Designing a nanobody against a DsrE/DsrF-like protein

The target is a DsrE/DsrF-like family protein from Micrococcaceae. Its site combines strands, loops and helical segments, offering nonpolar patches, charged side chains and exposed backbone. All structures and outcomes here are computed, and none is measured.

Target sequence: MTWRLLLHLAGPGTEPFPDVATALQVARNAHERMSDTIVEVIVQGPSVSQLAADGKHAPDIAALHGIPGICITACANSLHAAGLAPDALVEGVAVVPAAIAHLAQRQHDGAAYVRL

Starting nanobody: QVQLVESGGGLVQAGGSLRLSCAASGSDLHGWTRGWYRQAPGKQRELVAAISSRGRTYYADSVKGRFTISRGNAKNTVYLQMNSLSVEDTAVYYCAAGPFWSPRAFRIPELYDYWGQGTQVTVSS

A model of the two together, with the target as the first chain:
Amino acid sequence: MTWRLLLHLAGPGTEPFPDVATALQVARNAHERMSDTIVEVIVQGPSVSQLAADGKHAPDIAALHGIPGICITACANSLHAAGLAPDALVEGVAVVPAAIAHLAQRQHDGAAYVRL
Amino acid sequence: QVQLVESGGGLVQAGGSLRLSCAASGSDLHGWTRGWYRQAPGKQRELVAAISSRGRTYYADSVKGRFTISRGNAKNTVYLQMNSLSVEDTAVYYCAAGPFWSPRAFRIPELYDYWGQGTQVTVSS
Repeated sequence: MTWRLLLHLAGPGTEPFPDVATALQVARNAHERMSDTIVEVIVQGPSVSQLAADGKHAPDIAALHGIPGICITACANSLHAAGLAPDALVEGVAVVPAAIAHLAQRQHDGAAYVRL
Repeated sequence: QVQLVESGGGLVQAGGSLRLSCAASGSDLHGWTRGWYRQAPGKQRELVAAISSRGRTYYADSVKGRFTISRGNAKNTVYLQMNSLSVEDTAVYYCAAGPFWSPRAFRIPELYDYWGQGTQVTVSS
């Protein structure tokens, strides 16, 4: 039975708070240790800027290309607040209108939730 | 709420062509993968073609060279051009959208969040 784990990255992405690279490492570790899991990293708030295609985290995000059970979504409201166009994101980062609504629907559908 | 609506199905003679459309409403689905699945009577639903947000495509071996998936100018509509149709292509065709991008994930139906209601394609001999 396939189930979902939601990893919510909502902090500023600067020390002492986890950044996108840390979130992706947590996602890989969870996926490796938990059978039949789809791990979804949901990025909200200032950390959405770390998903930019010209940013230092782009290689870490691109490395997920070969891992079908891990995906990354970005909050459209947060992108707008950061002045970041969706076309400026690393290929493969999906956009949802609002992270909270997305997280709520996923949990209603039975997903587990962890705030990073 | 996102809704996917297929159109363009129908009856066609073997060797003929059809073009399926899938329109999305409620979100522009930026960064989302779009796919076409089909299900013949008594068979499991199978992936036919998929296209990533950046235009990378996948085709099932049975349709390579005959079918083409593409995005429309507005990027909310995807198309499936089906040429050289045979009776083995008869099925209900479903469009789908998922927030993933790995080509290995294209064949995992649980990763697709949204599905259309399907459009019938019937190929007569």

Residues are numbered sequentially along each chain, not by an antibody scheme, and CDR1 to CDR3 are the nanobody's binding loops. Each mutant is built on and compared with the reference, the best design so far, which is initially the starting nanobody.

1. What do p.Arg54Asn in CDR2 and p.Ser102Tyr in CDR3 do together? Prediction: The effect is negative. In the reference, Arg54 hydrogen-bonds to the backbone of target Leu89 and rests against Glu91, while Ser102 bonds to the backbone of target His65. The mutant cannot be placed reliably, so its contacts are unknown and neither substitution can be singled out.

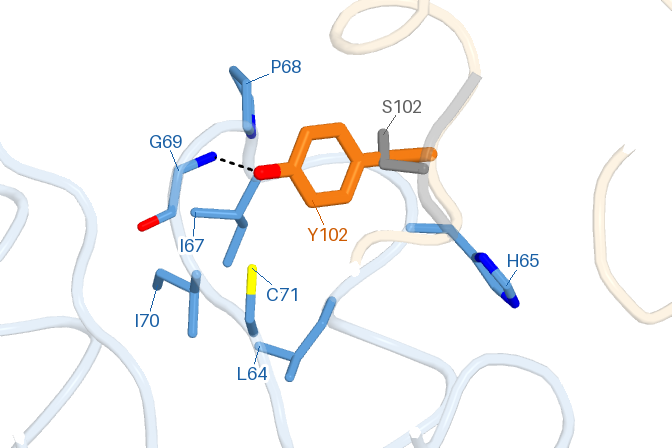
Close-up of p.Ser102Tyr, with the old side chain gray, the new one orange and target residues, including His65, Pro68 and Cys71, blue. In every panel, a dashed line is a polar contact in that particular model; the text goes by what most predictions agree on, which may be fewer bonds.

2. How does p.Ser53Thr in CDR2 fare with p.Glu110Tyr in CDR3? Prediction: The pair has a negative effect. Ser53 only grazes target Glu91, and Glu110 uses its backbone to hydrogen-bond to target Arg4. With no dependable model of the new complex, the cause stays open.

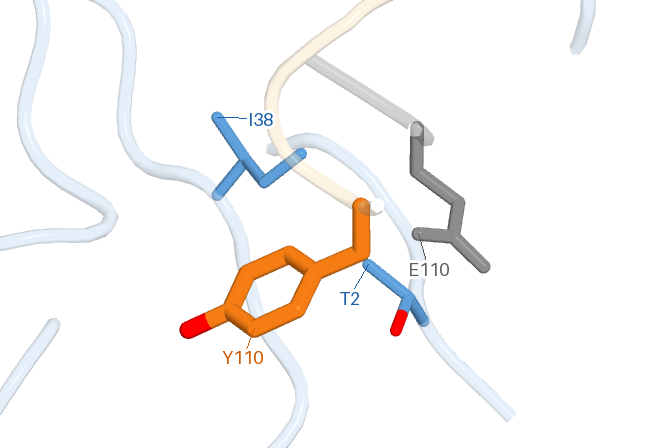
The p.Glu110Tyr substitution beside target Thr2 and Ile38.

3. What follows from p.Ser102Gly and p.Glu110Thr, both in CDR3? Prediction: The effect is positive, and both enter the reference. Their positions lose hydrogen bonds to target His65 and Arg4, leaving Gly102 skimming His65 and Thr110 skimming Arg4 and Ile38. Binder His30 also loses its bond to target Pro86 and its packing against Asp87. These losses do not explain the gain, though smaller residues may let the loop settle more comfortably.

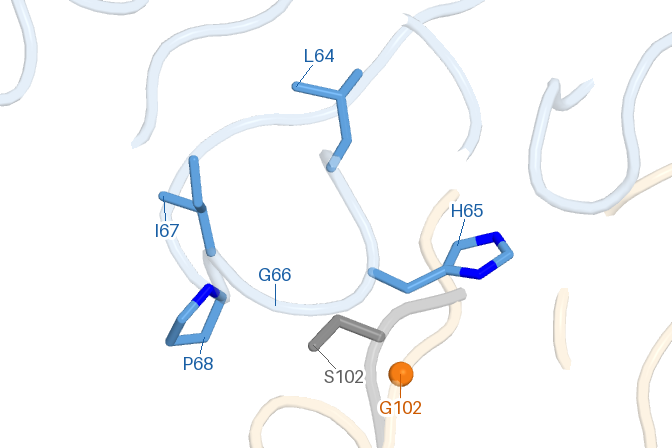
The p.Ser102Gly substitution beside target Leu64 through Pro68.

4. What if CDR3 takes p.Arg104Gly and p.Asp113Leu? Prediction: A strongly negative effect results. Arg104 hydrogen-bonds to the backbone of target Gly66, and Asp113 forms salt bridges with target Arg4 and Arg106. Neither replacement side chain can make such interactions, and the mutant's position on the target is uncertain. The two contributions cannot be separated.

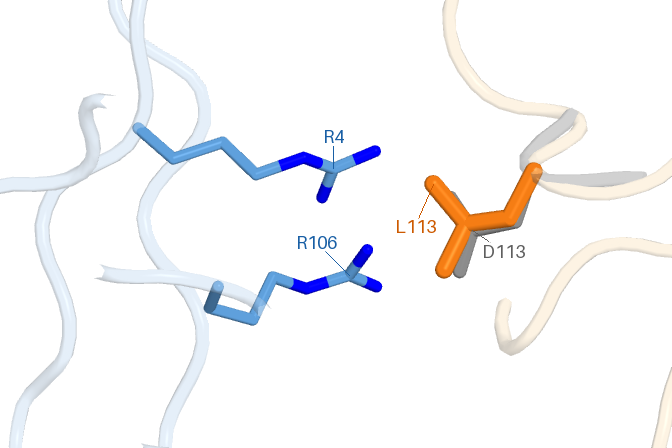
The p.Asp113Leu substitution near target Arg4 and Arg106, with the mutant overlaid on the reference pose.

5. How do p.His30Val in CDR1 and p.Pro99Gln in CDR3 compare with the reference? Prediction: Their effect is strongly negative. His30 lies against target Pro86 and Val95, hydrogen-bonds to Asp87 and pairs backbone to backbone with Val95. Pro99 lightly touches the target around Cys71 and Thr73. No trustworthy arrangement emerges for the mutant; losing either histidine's fit or proline's rigidity could be responsible.

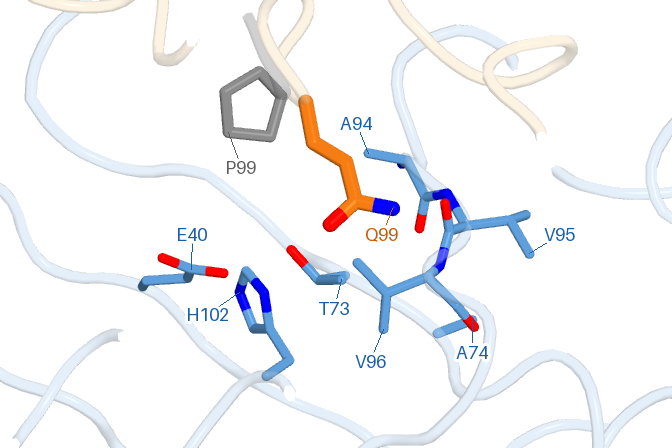
The p.Pro99Gln substitution near target Glu40, Thr73 and Ala94, overlaid on the reference pose.

6. What does p.Phe106Trp in CDR3 do alone? Prediction: Its effect is strongly positive, and Trp106 joins the reference. Neither ring makes lasting contact with the target. Elsewhere, binder Pro99 gains packing against target Cys71, and binder Phe100 against Ile38 and Gly69. Binder His30 loses its bond to Asp87, and Ile108 and Leu111 lose packing against target Pro68. The larger ring may act indirectly, by reshaping CDR3.

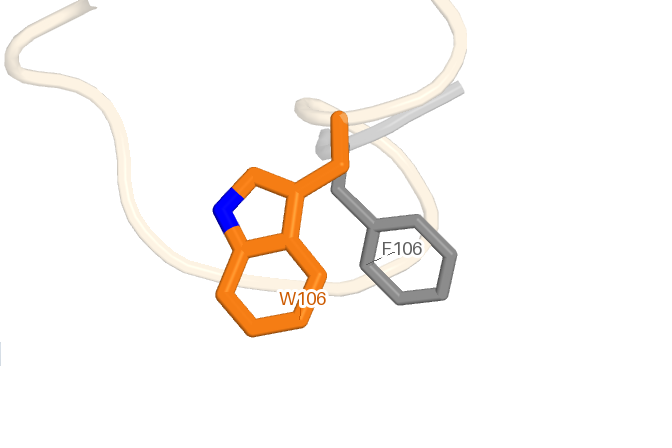
The p.Phe106Trp substitution, with no target residue near enough to draw.

7. What comes of combining p.Trp101Phe and p.Thr110Glu in CDR3? Prediction: The effect is large and negative. Trp101 sits against target His65, Glu91 and Gly92, whereas Phe101 meets Cys71 instead, suggesting a shifted binding arrangement. Position 110 just brushes target Arg4 with either side chain.

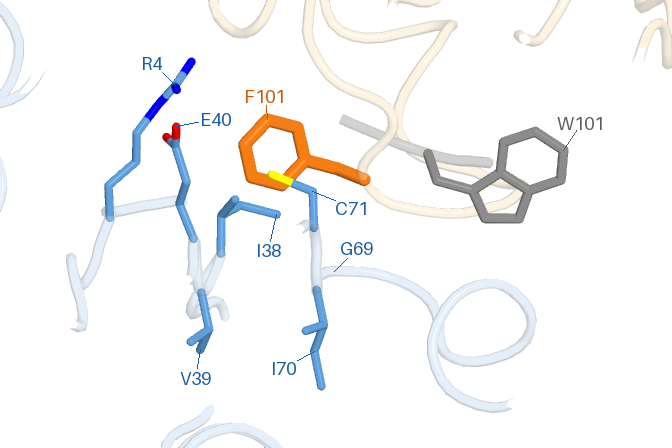
The p.Trp101Phe substitution near target Ile38, Gly69 and Cys71, with the old binder overlaid on the new pose.

8. And p.Trp101Phe by itself? Prediction: This too has a strongly negative effect. Of tryptophan's contacts with target His65, Glu91 and Gly92, only a faint touch on His65 remains, and binder Phe100 loses its packing against target Gly69. In this version of the loop, the smaller ring appears to sit poorly on the patch.

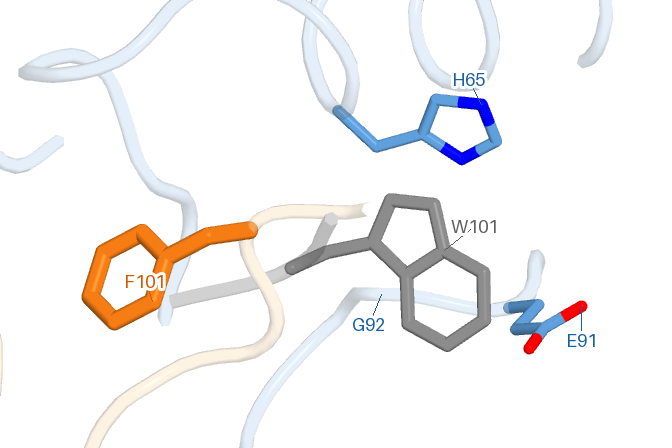
The p.Trp101Phe substitution beside target His65, Glu91 and Gly92.

9. How does CDR3 respond to p.Phe100Glu with p.Thr110Gln? Prediction: The effect is strongly negative. Phe100 covers target Ile38, Gly69, Ile70 and Cys71, while Thr110 hardly reaches Arg4. The mutant's contacts cannot be assigned, but a carboxylate would plausibly suit that largely nonpolar surface poorly. A contribution from Gln110 remains possible.

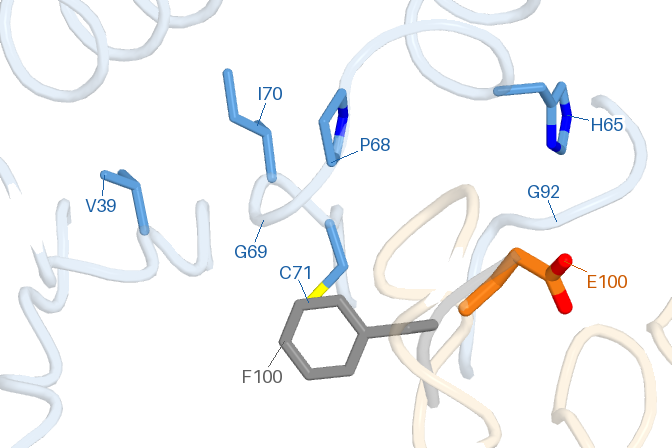
The p.Phe100Glu substitution near target Gly69, Ile70 and Cys71.

10. What happens when p.Gly98Thr accompanies p.Trp101Phe in CDR3? Prediction: A positive effect follows, and both are carried forward. Position 98 has no persistent target contact before or after, yet Phe101 now keeps tryptophan's contacts with target His65, Glu91 and Gly92. Only Thr98 distinguishes this from mutant 8, so replacing the flexible glycine may hold the loop where phenylalanine can fit.

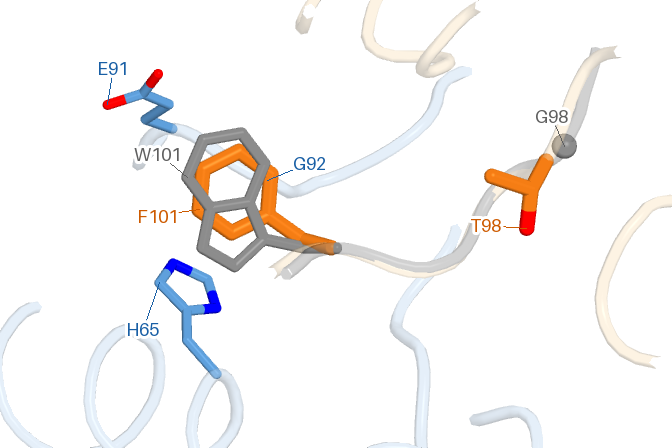
The p.Trp101Phe and p.Gly98Thr substitutions with target His65, Glu91 and Gly92.

11. What about p.Ser27Ile in CDR1 with p.Arg54Gly in CDR2? Prediction: Together they have a strongly negative effect. Ile27 packs against target Pro97, which serine only grazes. Gly54, however, gives up arginine's hydrogen bonds to the backbone of target Asp87 and Leu89 and scarcely reaches Glu91. That loss is the likelier cause, although it is not isolated.

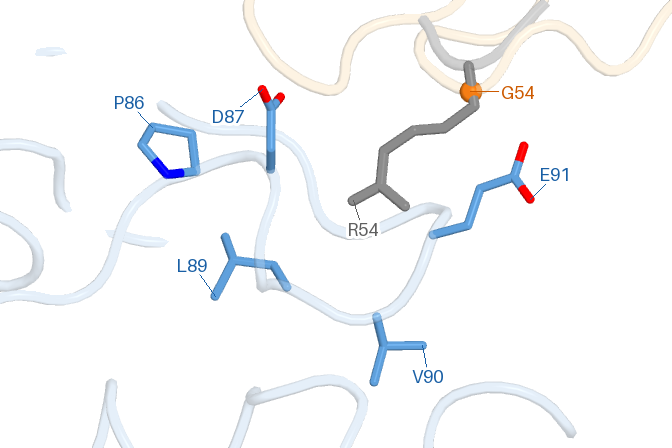
The p.Arg54Gly substitution near target Asp87, Leu89 and Glu91.

12. What does p.Asp113Gln in CDR3 change? Prediction: The effect is negative. Salt bridges to target Arg4 and Arg106 give way to a hydrogen bond and packing with Arg106 alone. A neutral amide seems to compensate only partly for the lost charge pairing.

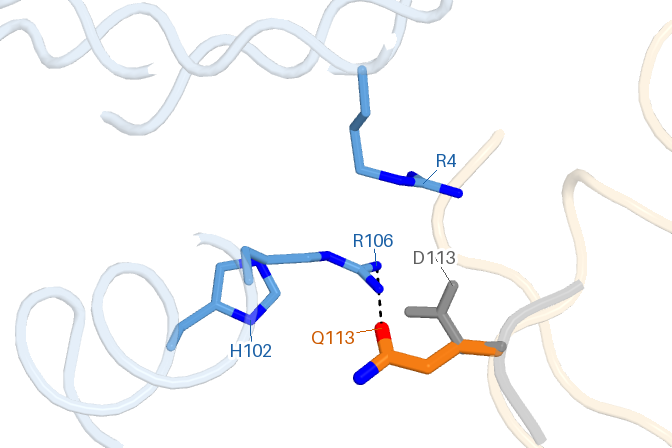
The p.Asp113Gln substitution beside target Arg4, His102 and Arg106.

13. How does p.Asp113Ile fare at the same position? Prediction: The effect is about neutral, and the reference keeps Asp113. Isoleucine loses the salt bridges and leans on target Arg106. Binder Trp32 and Phe100 gain packing against target His102 and Glu40, respectively, while binder Ser52 loses its bond to Glu91. Added packing may offset the missing charge, so the salt bridges appear replaceable.

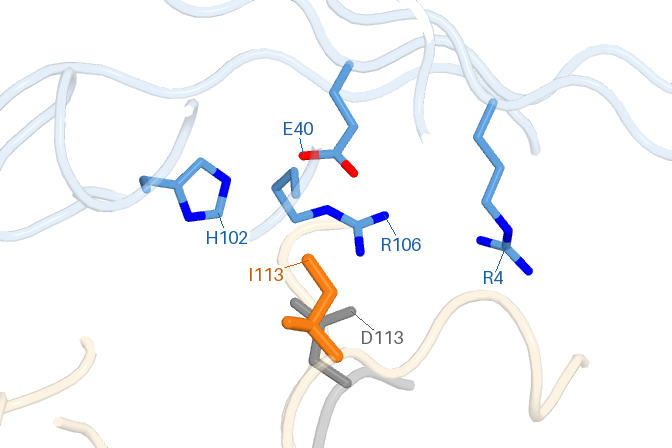
The p.Asp113Ile substitution beside target Arg4, Glu40, His102 and Arg106.

14. What results from p.Trp32Val in CDR1 and p.Phe101Tyr in CDR3? Prediction: The combined effect is strongly negative. Trp32 rests on target Ala94 and hydrogen-bonds to the Val95 backbone; valine has no side-chain donor and only skims Ala94. Tyr101 retains the ring's contacts and adds a bond to target Glu91, while binder Arg54 and Leu111 also gain contacts. This points to the loss of Trp32, without clearing Tyr101.

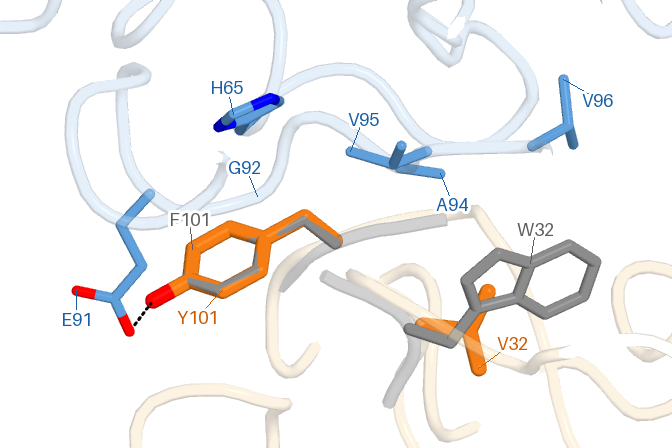
The p.Phe101Tyr and p.Trp32Val substitutions near target His65, Glu91, Ala94 and Val95.

15. What if p.Arg54Gly in CDR2 is paired with p.Phe101Trp in CDR3? Prediction: The effect is negative. Either ring at 101 contacts target His65, Glu91 and Gly92, but Gly54 again loses the bonds to the target backbone at Asp87 and Leu89. Binder His30 gains contacts with Pro86 and Asp87. Every mutant lacking Arg54 so far fares worse, suggesting that it matters, though each carries a second substitution.

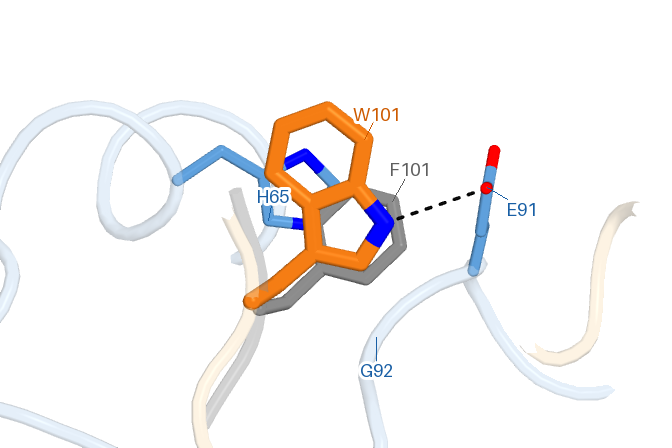
The p.Phe101Trp substitution beside target His65, Glu91 and Gly92.

16. What does p.Ala105Leu in CDR3 do? Prediction: It has a large negative effect. Alanine touches target Pro68, and leucine extends to Gly66 and Ile67 as well. Binder His30 gains a bond to target Asp87, but binder Arg104 loses its packing against Pro68, and Ser52 its bond to Glu91. The extra bulk may push neighbouring residues out of place.

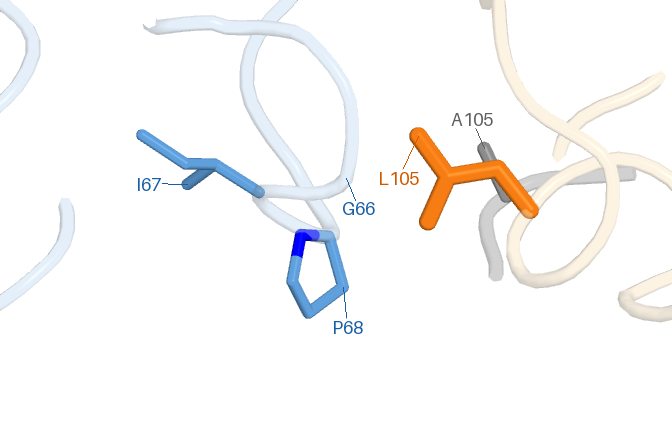
The p.Ala105Leu substitution beside target Gly66, Ile67 and Pro68.

The best design overall is mutant 10, which carries p.Gly98Thr, p.Trp101Phe, p.Ser102Gly, p.Phe106Trp and p.Glu110Thr. Relative to the start, the predicted effect is strongly positive, and the interface is modelled with confidence.

Final sequence: QVQLVESGGGLVQAGGSLRLSCAASGSDLHGWTRGWYRQAPGKQRELVAAISSRGRTYYADSVKGRFTISRGNAKNTVYLQMNSLSVEDTAVYYCAATPFFGPRAWRIPTLYDYWGQGTQVTVSS

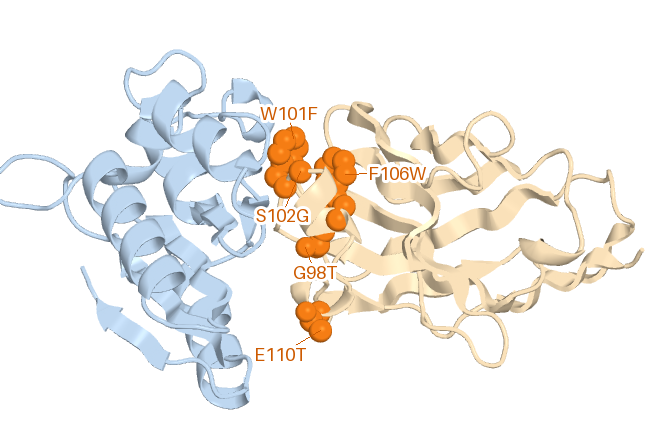
The whole final complex, with the target pale blue, the binder pale orange and side chains that differ from the start as orange spheres.

For this target, the predictions favor aromatic rings in CDR3: Phe100 over target Ile38 and Gly69 to Cys71, and another ring at 101 against His65, Glu91 and Gly92. Phenylalanine serves at 101 alongside Thr98, whereas tryptophan is preferred with Gly98. Trp106 is favored despite making no lasting contact, probably through loop shape, and Gly102 and Thr110 are favored as a pair.

Around this centre, the modelled interface relies on hydrogen bonds to the target backbone, from binder His30 and Trp32 to Val95 and from the long Arg54 side chain to Asp87 and Leu89. Binder Ser52 and Arg56 engage target Glu91, while Arg104 and a small Ala105 fit around target Gly66 and Pro68. Facing target Arg106, position 113 does about equally well with aspartate or isoleucine. The predictions argue against glutamine there and leucine at 105 and, on the weaker evidence of paired substitutions, against a negative charge at 100 or shorter side chains at 30, 32, 54 and 104.